Fitting a minibinder to an archaeal SCP domain-containing protein

The starting design was a 64-residue minibinder that laid a four-stranded sheet across a largely helical patch of its target, an SCP domain-containing protein from a Candidatus Woesearchaeota archaeon. Every structure and binding outcome here is a prediction, with no experimental measurement behind it.

The target sequence, possibly one domain of the protein: MAFYDSDKHLIPIMMQLIAENVGEKTYDFELARECSRHAVRMSHIGECFSSDAFSFIGVPENVLSEIIFDGDFVGTAEKIVERLLSSPKHRNKIEQYPIIGIGTSVGYGLCGETRLYVVQRFRC

The starting binder: MSFKELLKKRYPDAEVIEIESKRATSYIIYHKRKIMVATVYKNGKAFFYGSEEVKEIYEEYKNQ

Structure prediction before any mutation:
Amino acid sequence: MAFYDSDKHLIPIMMQLIAENVGEKTYDFELARECSRHAVRMSHIGECFSSDAFSFIGVPENVLSEIIFDGDFVGTAEKIVERLLSSPKHRNKIEQYPIIGIGTSVGYGLCGETRLYVVQRFRC
Amino acid sequence: MSFKELLKKRYPDAEVIEIESKRATSYIIYHKRKIMVATVYKNGKAFFYGSEEVKEIYEEYKNQ
Repeated sequence: MAFYDSDKHLIPIMMQLIAENVGEKTYDFELARECSRHAVRMSHIGECFSSDAFSFIGVPENVLSEIIFDGDFVGTAEKIVERLLSSPKHRNKIEQYPIIGIGTSVGYGLCGETRLYVVQRFRC
Repeated sequence: MSFKELLKKRYPDAEVIEIESKRATSYIIYHKRKIMVATVYKNGKAFFYGSEEVKEIYEEYKNQ
């Protein structure tokens, strides 16, 4: 599987997809570093959970995981963005804030399936 | 000249990543802490992030 650097390969495609659906966002590398840290935590546990369930983070956040069936980075990014925009709570945050950071991590879910864990954080 | 080669010519110091998938190819450019993207679908549609210049290069490429 070619997901050994999911941040480098998937995040730019997600940014392009977000731009096409809701408008171009500015990418914040500092927010992204924190997102990557939490995505790694979720991928090690094999569950999705909010940072606020762990500690107050002070910024808006979306978390999600998705099954990865093959090395289709574009298809994987499309599925993730579609799921986020189909959820009012996730979509509202994506629409509301001009600045976003994204982090990802590949791990295994509770049933042993390969999953991509995704964290978005936002600011003004 | 290929689209990737045109991107490398315009951004000679940049990392240009080509990601091919079943339905599309994405070209990702990391240049001076800026992220630029062109995703070209097999159905002929293309989408862009972060740069009007990349879009202009793609339109120039299509006219070769």

The binder's first two strands lay against the target's K8, H9, P12 and I13. Its third and fourth covered P12, Q16 and neighboring residues, reaching the loop from E24 to Y27. At the edges, the binder's E15 formed a salt bridge with the target's K8, and its R23 formed another with the target's E78. A script made each candidate by mutating the best design so far, which we'll call the template.

The first candidate carried S21G and Y30W, and the verdict on the pair was a predicted stabilization of binding. In a binder loop, S21 had rested on the target's V74 and hydrogen-bonded to its backbone. Glycine only brushed that region, but the neighboring K22 gained a backbone hydrogen bond to the target's D72, perhaps through added loop flexibility. On strand 2, tryptophan kept the tyrosine's contacts with the target's K8 and P12, and its larger ring also reached Y27 and F29. A few contacts elsewhere dropped away. Neither mutation could be credited alone, and both went into the template.

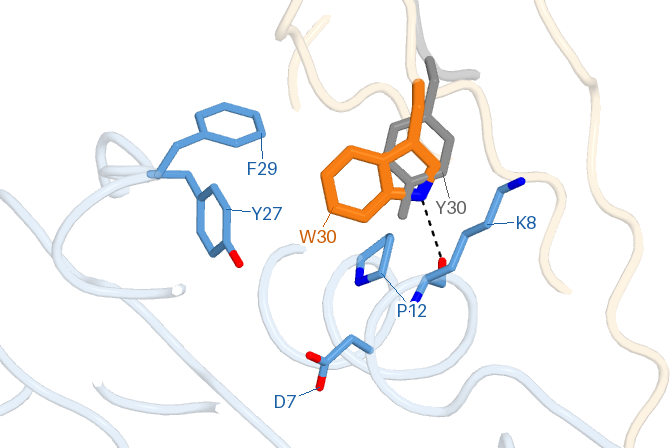
Y30W beside the target's D7, K8, P12, Y27 and F29, with the old side chain in gray, the new one in orange and target residues in blue. Throughout, dashed lines are the polar contacts of just the one model drawn; the description keeps to bonds found in a majority of the models.

The R33W candidate's affinity was estimated to be lower than the template's. Arginine in this binder loop had lain against the target's F29, whereas tryptophan hardly met it, and the binder's W30 lost touch with the target's Y27. A flexible chain may have settled against that ring more easily than a rigid indole could.

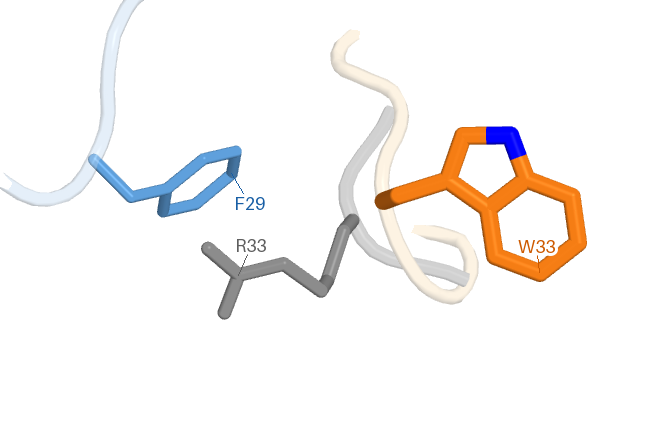
R33W with the target's F29.

Grafting T39H and Y49L onto the template loosened its predicted grip. On strand 3, histidine exchanged threonine's hydrogen bond to the target's Q16 for one to E78. On strand 4, leucine still touched the target's M15, Q16 and E24 but, lacking a hydroxyl, gave up tyrosine's bond to the backbone of K25. The binder's F47 also came away from Q16. Either mutation could have been responsible.

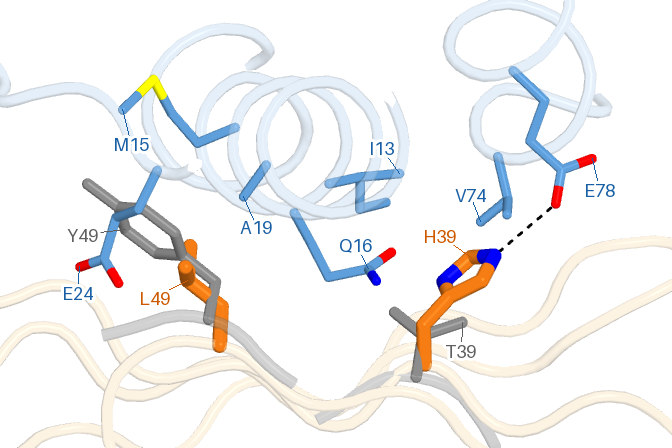
T39H and Y49L among target residues including M15, Q16, E24 and E78.

With V37R, predicted affinity was far lower than the template's. Valine had sat in the middle of the interface, on strand 3, against the target's P12 and Q16. With arginine there, the binder could not be placed reliably. A long, charged side chain probably had neither room nor a partner in so enclosed a spot.

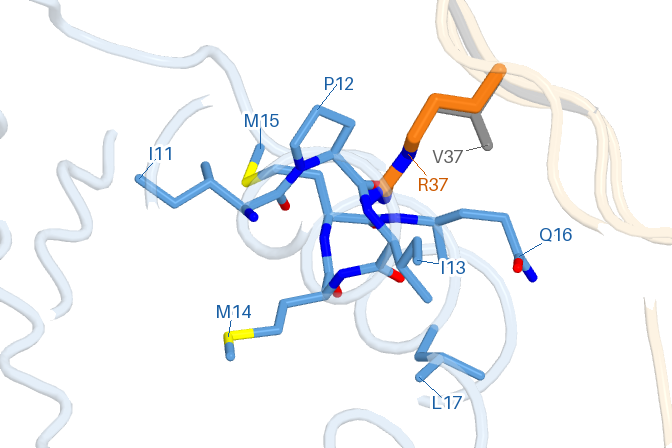
V37R laid onto the earlier design's pose, near the target's P12, I13, M15 and Q16.

F48I was predicted to be strongly destabilizing for binding. This strand 4 phenylalanine had only grazed the target's Q16, and isoleucine made no lasting contact. Small gains elsewhere came with losses, as the binder's K22 left the target's D72 and its Y41 stopped resting on E78. The slim direct contact did not explain so large an effect; the ring may have supported the binder's own structure.

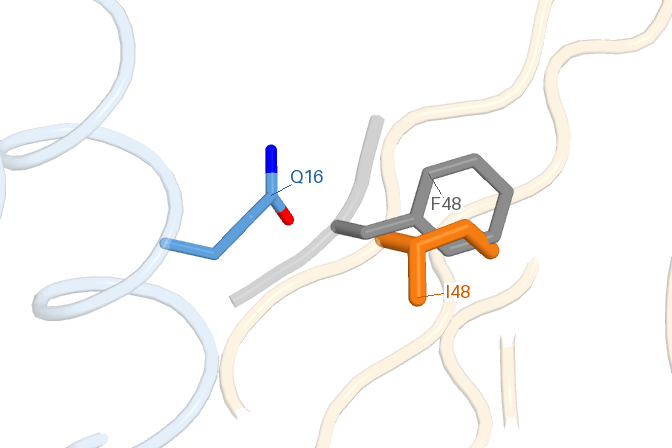
F48I with the target's Q16.

The candidate combining R23K and V37Q had an estimated affinity far below the template's. The binder took up a different pose, in which lysine made no salt bridge with the target's E78, and glutamine, in place of valine's contacts with P12 and Q16, bonded to the backbone of the target's T104. The two effects could not be separated, though the result agreed with V37R in suggesting that position 37 disfavored longer, polar side chains.

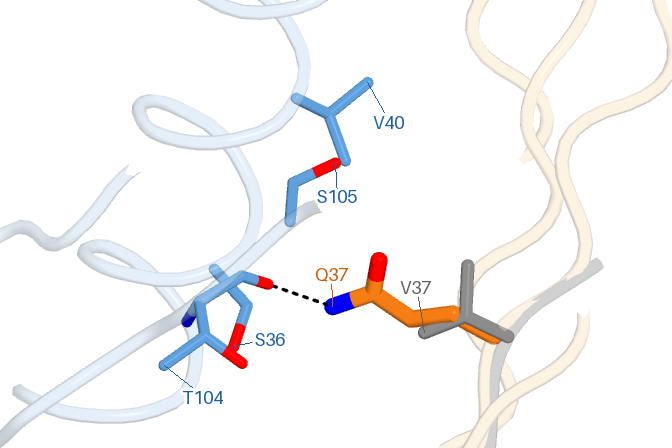
V37Q, with the old binder laid onto the new pose, near the target's S36, V40, T104 and S105.

Putting S26I into the template weakened its modelled hold. Serine and isoleucine both touched the target's I13 from strand 2, so the added bulk found no new partner. Despite some extra packing elsewhere, the binder's K22 lost the target's D72, and its R23 lost the salt bridge with E78. The branched side chain may have nudged that nearby loop off the target.

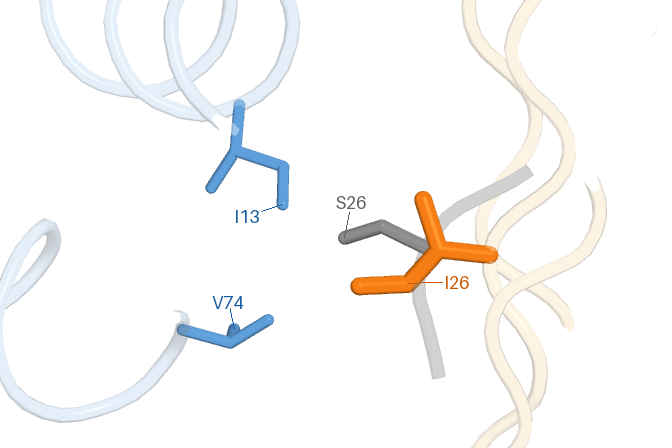
S26I with the target's I13 and V74.

Against the template, F47E came out lower in predicted affinity. Phenylalanine on strand 4 had covered the target's Q16 and E20. Glutamate showed a backbone hydrogen bond to Q16, but it removed the ring and brought a negative charge close to that E20, a likely source of repulsion. The binder's K22 and R23 again lost their partners.

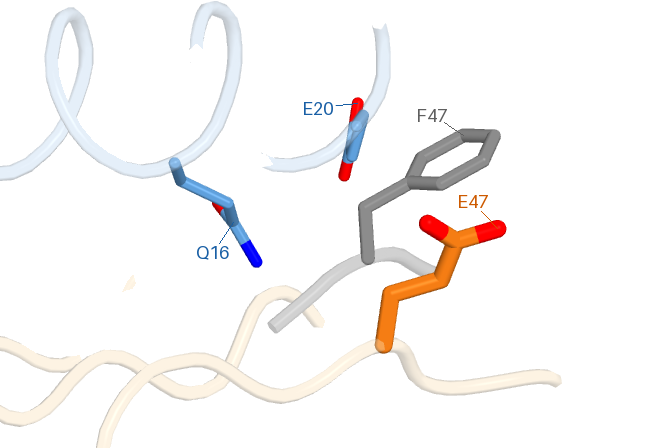
F47E with the target's Q16 and E20.

R23L was computed to destabilize binding. The loop arginine had paired with the target's E78, while leucine, having no charge to offer, found no regular contact. Nothing else shifted at the interface, which pointed to the salt bridge itself as worth keeping.

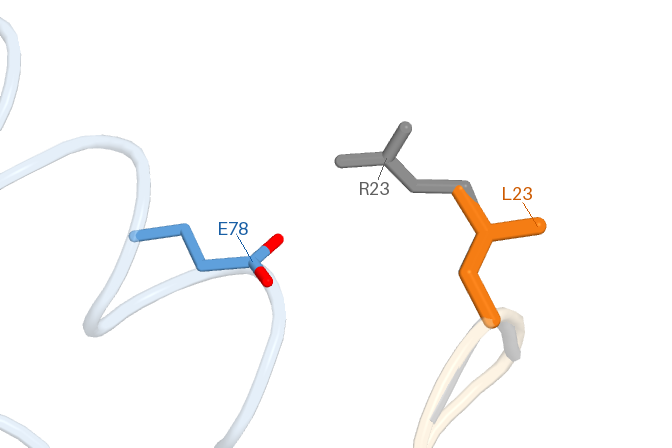
R23L with the target's E78.

Affinity for the candidate with S26E and I28V was estimated to be much lower than the template's. On strand 2, serine had touched the target's I13, and isoleucine had spanned H9, P12 and I13. After the mutations, no dependable binding pose emerged. A charge beside I13 and a smaller side chain in the core were both plausible costs, but they were not tried separately.

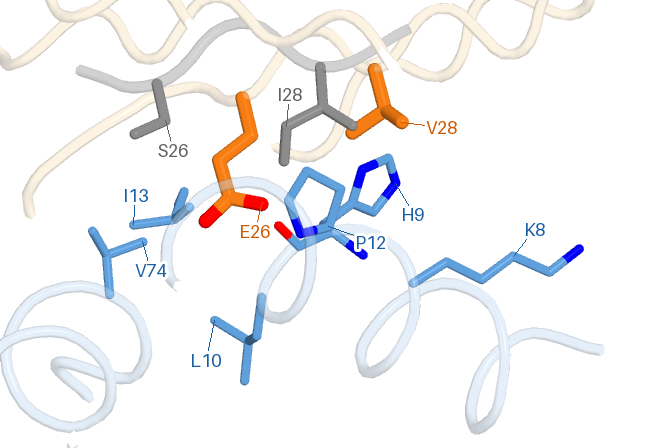
S26E and I28V near target residues including H9, P12, I13 and V74.

Introducing F47L loosened the predicted grip. Leucine still lay against the target's E20 and showed a backbone hydrogen bond to Q16, but it no longer covered Q16 as phenylalanine had. Since a neutral replacement had now fallen short as well as a charged one, the broad, flat ring itself seemed to matter.

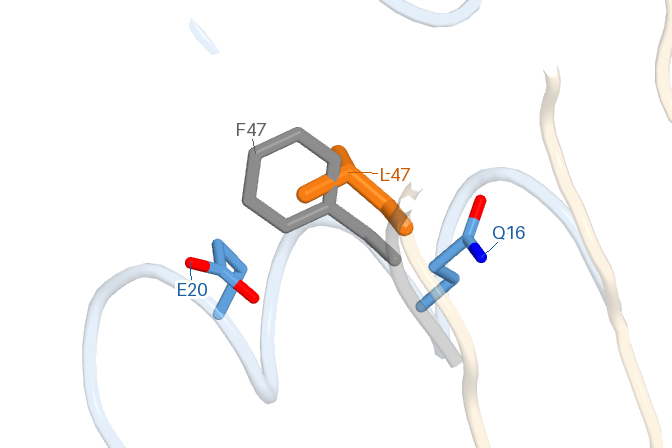
F47L with the target's Q16 and E20.

For E20D in the binder, predicted affinity was similar to the template's. This strand 1 glutamate had no persistent contact, and aspartate only skimmed the target's V74. The binder's G50 regained a backbone hydrogen bond to the target's E24, to no evident benefit. Shortening a peripheral side chain while keeping its charge apparently mattered little, and the template stayed as it was.

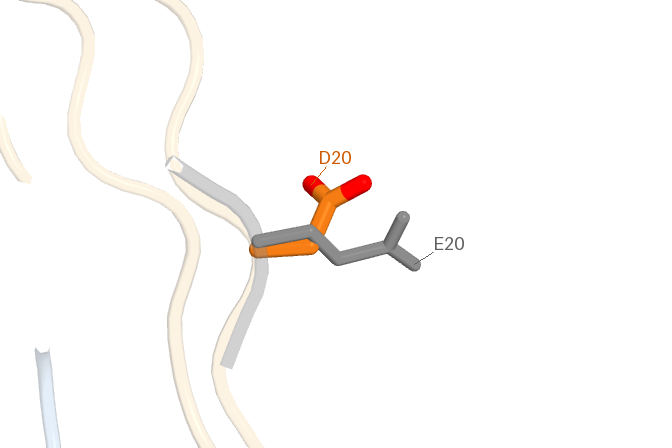
E20D in the binder, with no target residue near enough to be drawn.

F48Y was predicted to stabilize binding. Tyrosine kept the ring that isoleucine had lacked and added a hydroxyl, yet it only brushed the target's Q16 and A19. Elsewhere, the binder's I19 reached the target's F73 and its G50 bonded to E24, while its W30 lost Y27. The benefit may have been indirect, through how the sheet was seated. This candidate became the template.

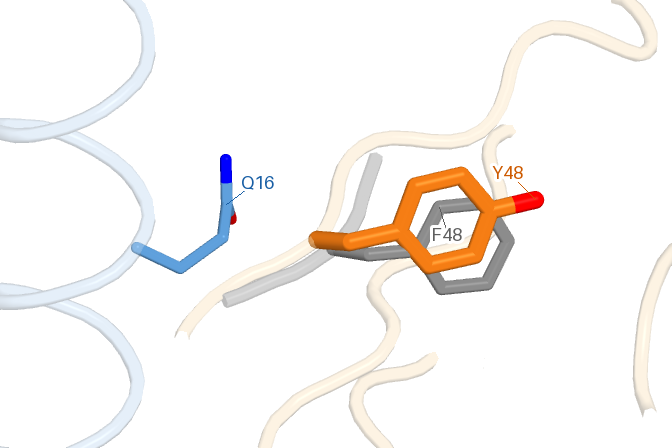
F48Y with the target's Q16.

The candidate with Y41W and F47I had an estimated affinity far under that of the new template. On strand 3, tyrosine had both rested on and hydrogen-bonded to the target's E78, whereas tryptophan made no sustained contact. Isoleucine at 47 still met the target's Q16 and E20. The binder also lost the bonds from K22 to D72 and from R23 to E78. Releasing E78 looked costly, but other replacements of F47 had hurt by themselves, so the blame could not be assigned.

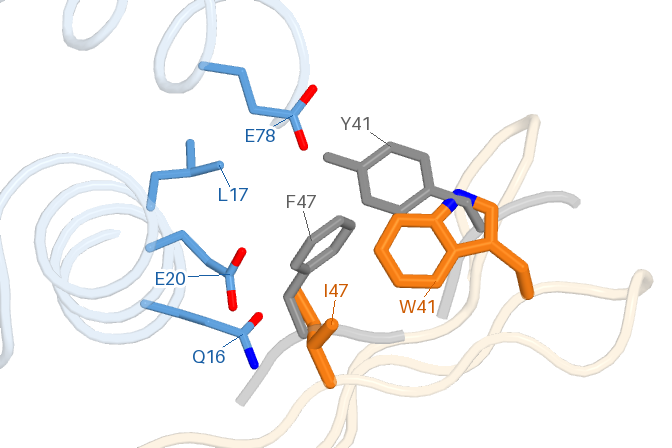
Y41W and F47I with the target's Q16, L17, E20 and E78.

Grafting I35L onto the template reduced its expected hold. On strand 3, isoleucine had touched the target's P12 and Y27; leucine kept P12 but traded Y27 for M15. The binder's I28 also slipped off the target's I13, and its K22 lost the bond to D72. The two side chains are the same size, so the position of the branch probably decided the fit.

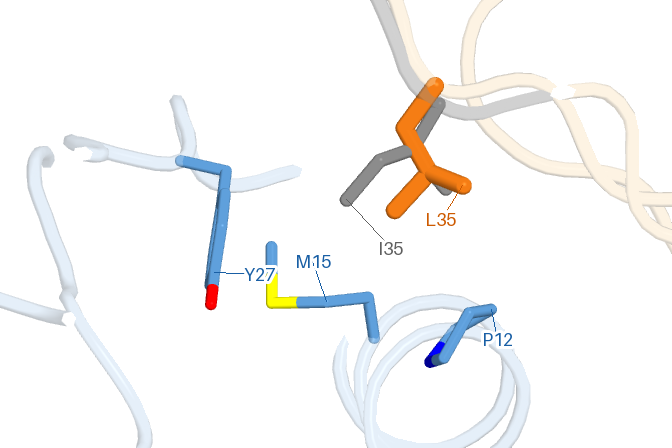
I35L with the target's P12, M15 and Y27.

With I19S, predicted affinity was higher than the template's. Isoleucine on strand 1 had touched the target's H9, I13 and F73. Serine gave up I13 and F73 but stayed against H9 and formed a hydrogen bond with it. A small polar partner for the histidine appeared to be worth more than the lost nonpolar contact, and the mutation was kept.

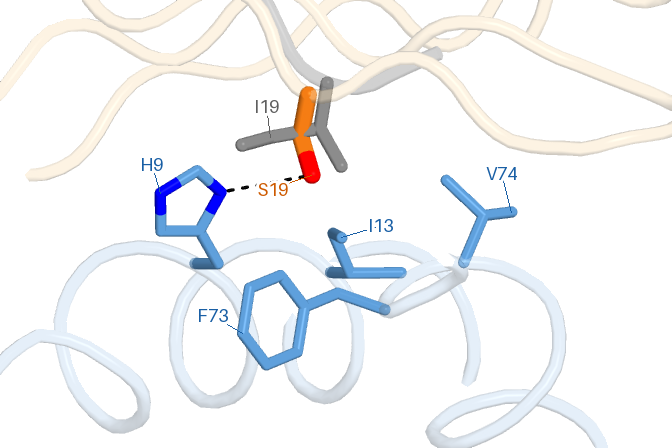
I19S with the target's H9, I13, F73 and V74.

That candidate was the best overall. It carried I19S, S21G, Y30W and F48Y, had a confidently modelled interface, and was predicted to bind far better than the starting design.

Its sequence: MSFKELLKKRYPDAEVIESEGKRATSYIIWHKRKIMVATVYKNGKAFYYGSEEVKEIYEEYKNQ

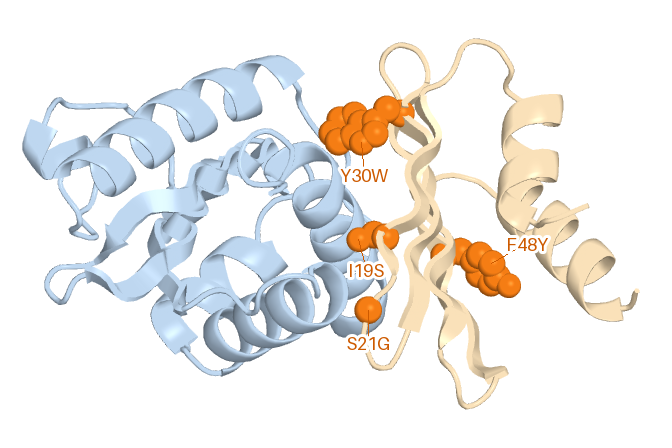
The whole final complex, with the target in pale blue, the binder in pale orange and the side chains that differ from the start as orange spheres.

So what did this target want? The predictions favored a closely fitted nonpolar core around its P12, supplied by the binder's I28, I35 and V37, with valine at 37 and isoleucine preferred to leucine at 35. They favored aromatic rings around that core: phenylalanine at 47 over the target's Q16 and E20, and tyrosine at 48 despite its scant contact. The best design also had W30 over the target's K8, P12 and F29, a glycine at loop position 21, and hydrogen bonds from T39, Y41 and Y49 to the target's Q16, E78 and K25 backbone, though none of these was tested alone.

Toward the rim, the predictions favored serine at 19 for the target's H9, a small residue at 26 beside its I13, and arginines at 23 for its E78 and at 33 for its F29 and E30. They argued against long polar or charged side chains at 37, a negative charge facing the target's E20, removing the ring at 47 or 48, and added bulk that pulled the binder's loop away from the target's D72 and E78.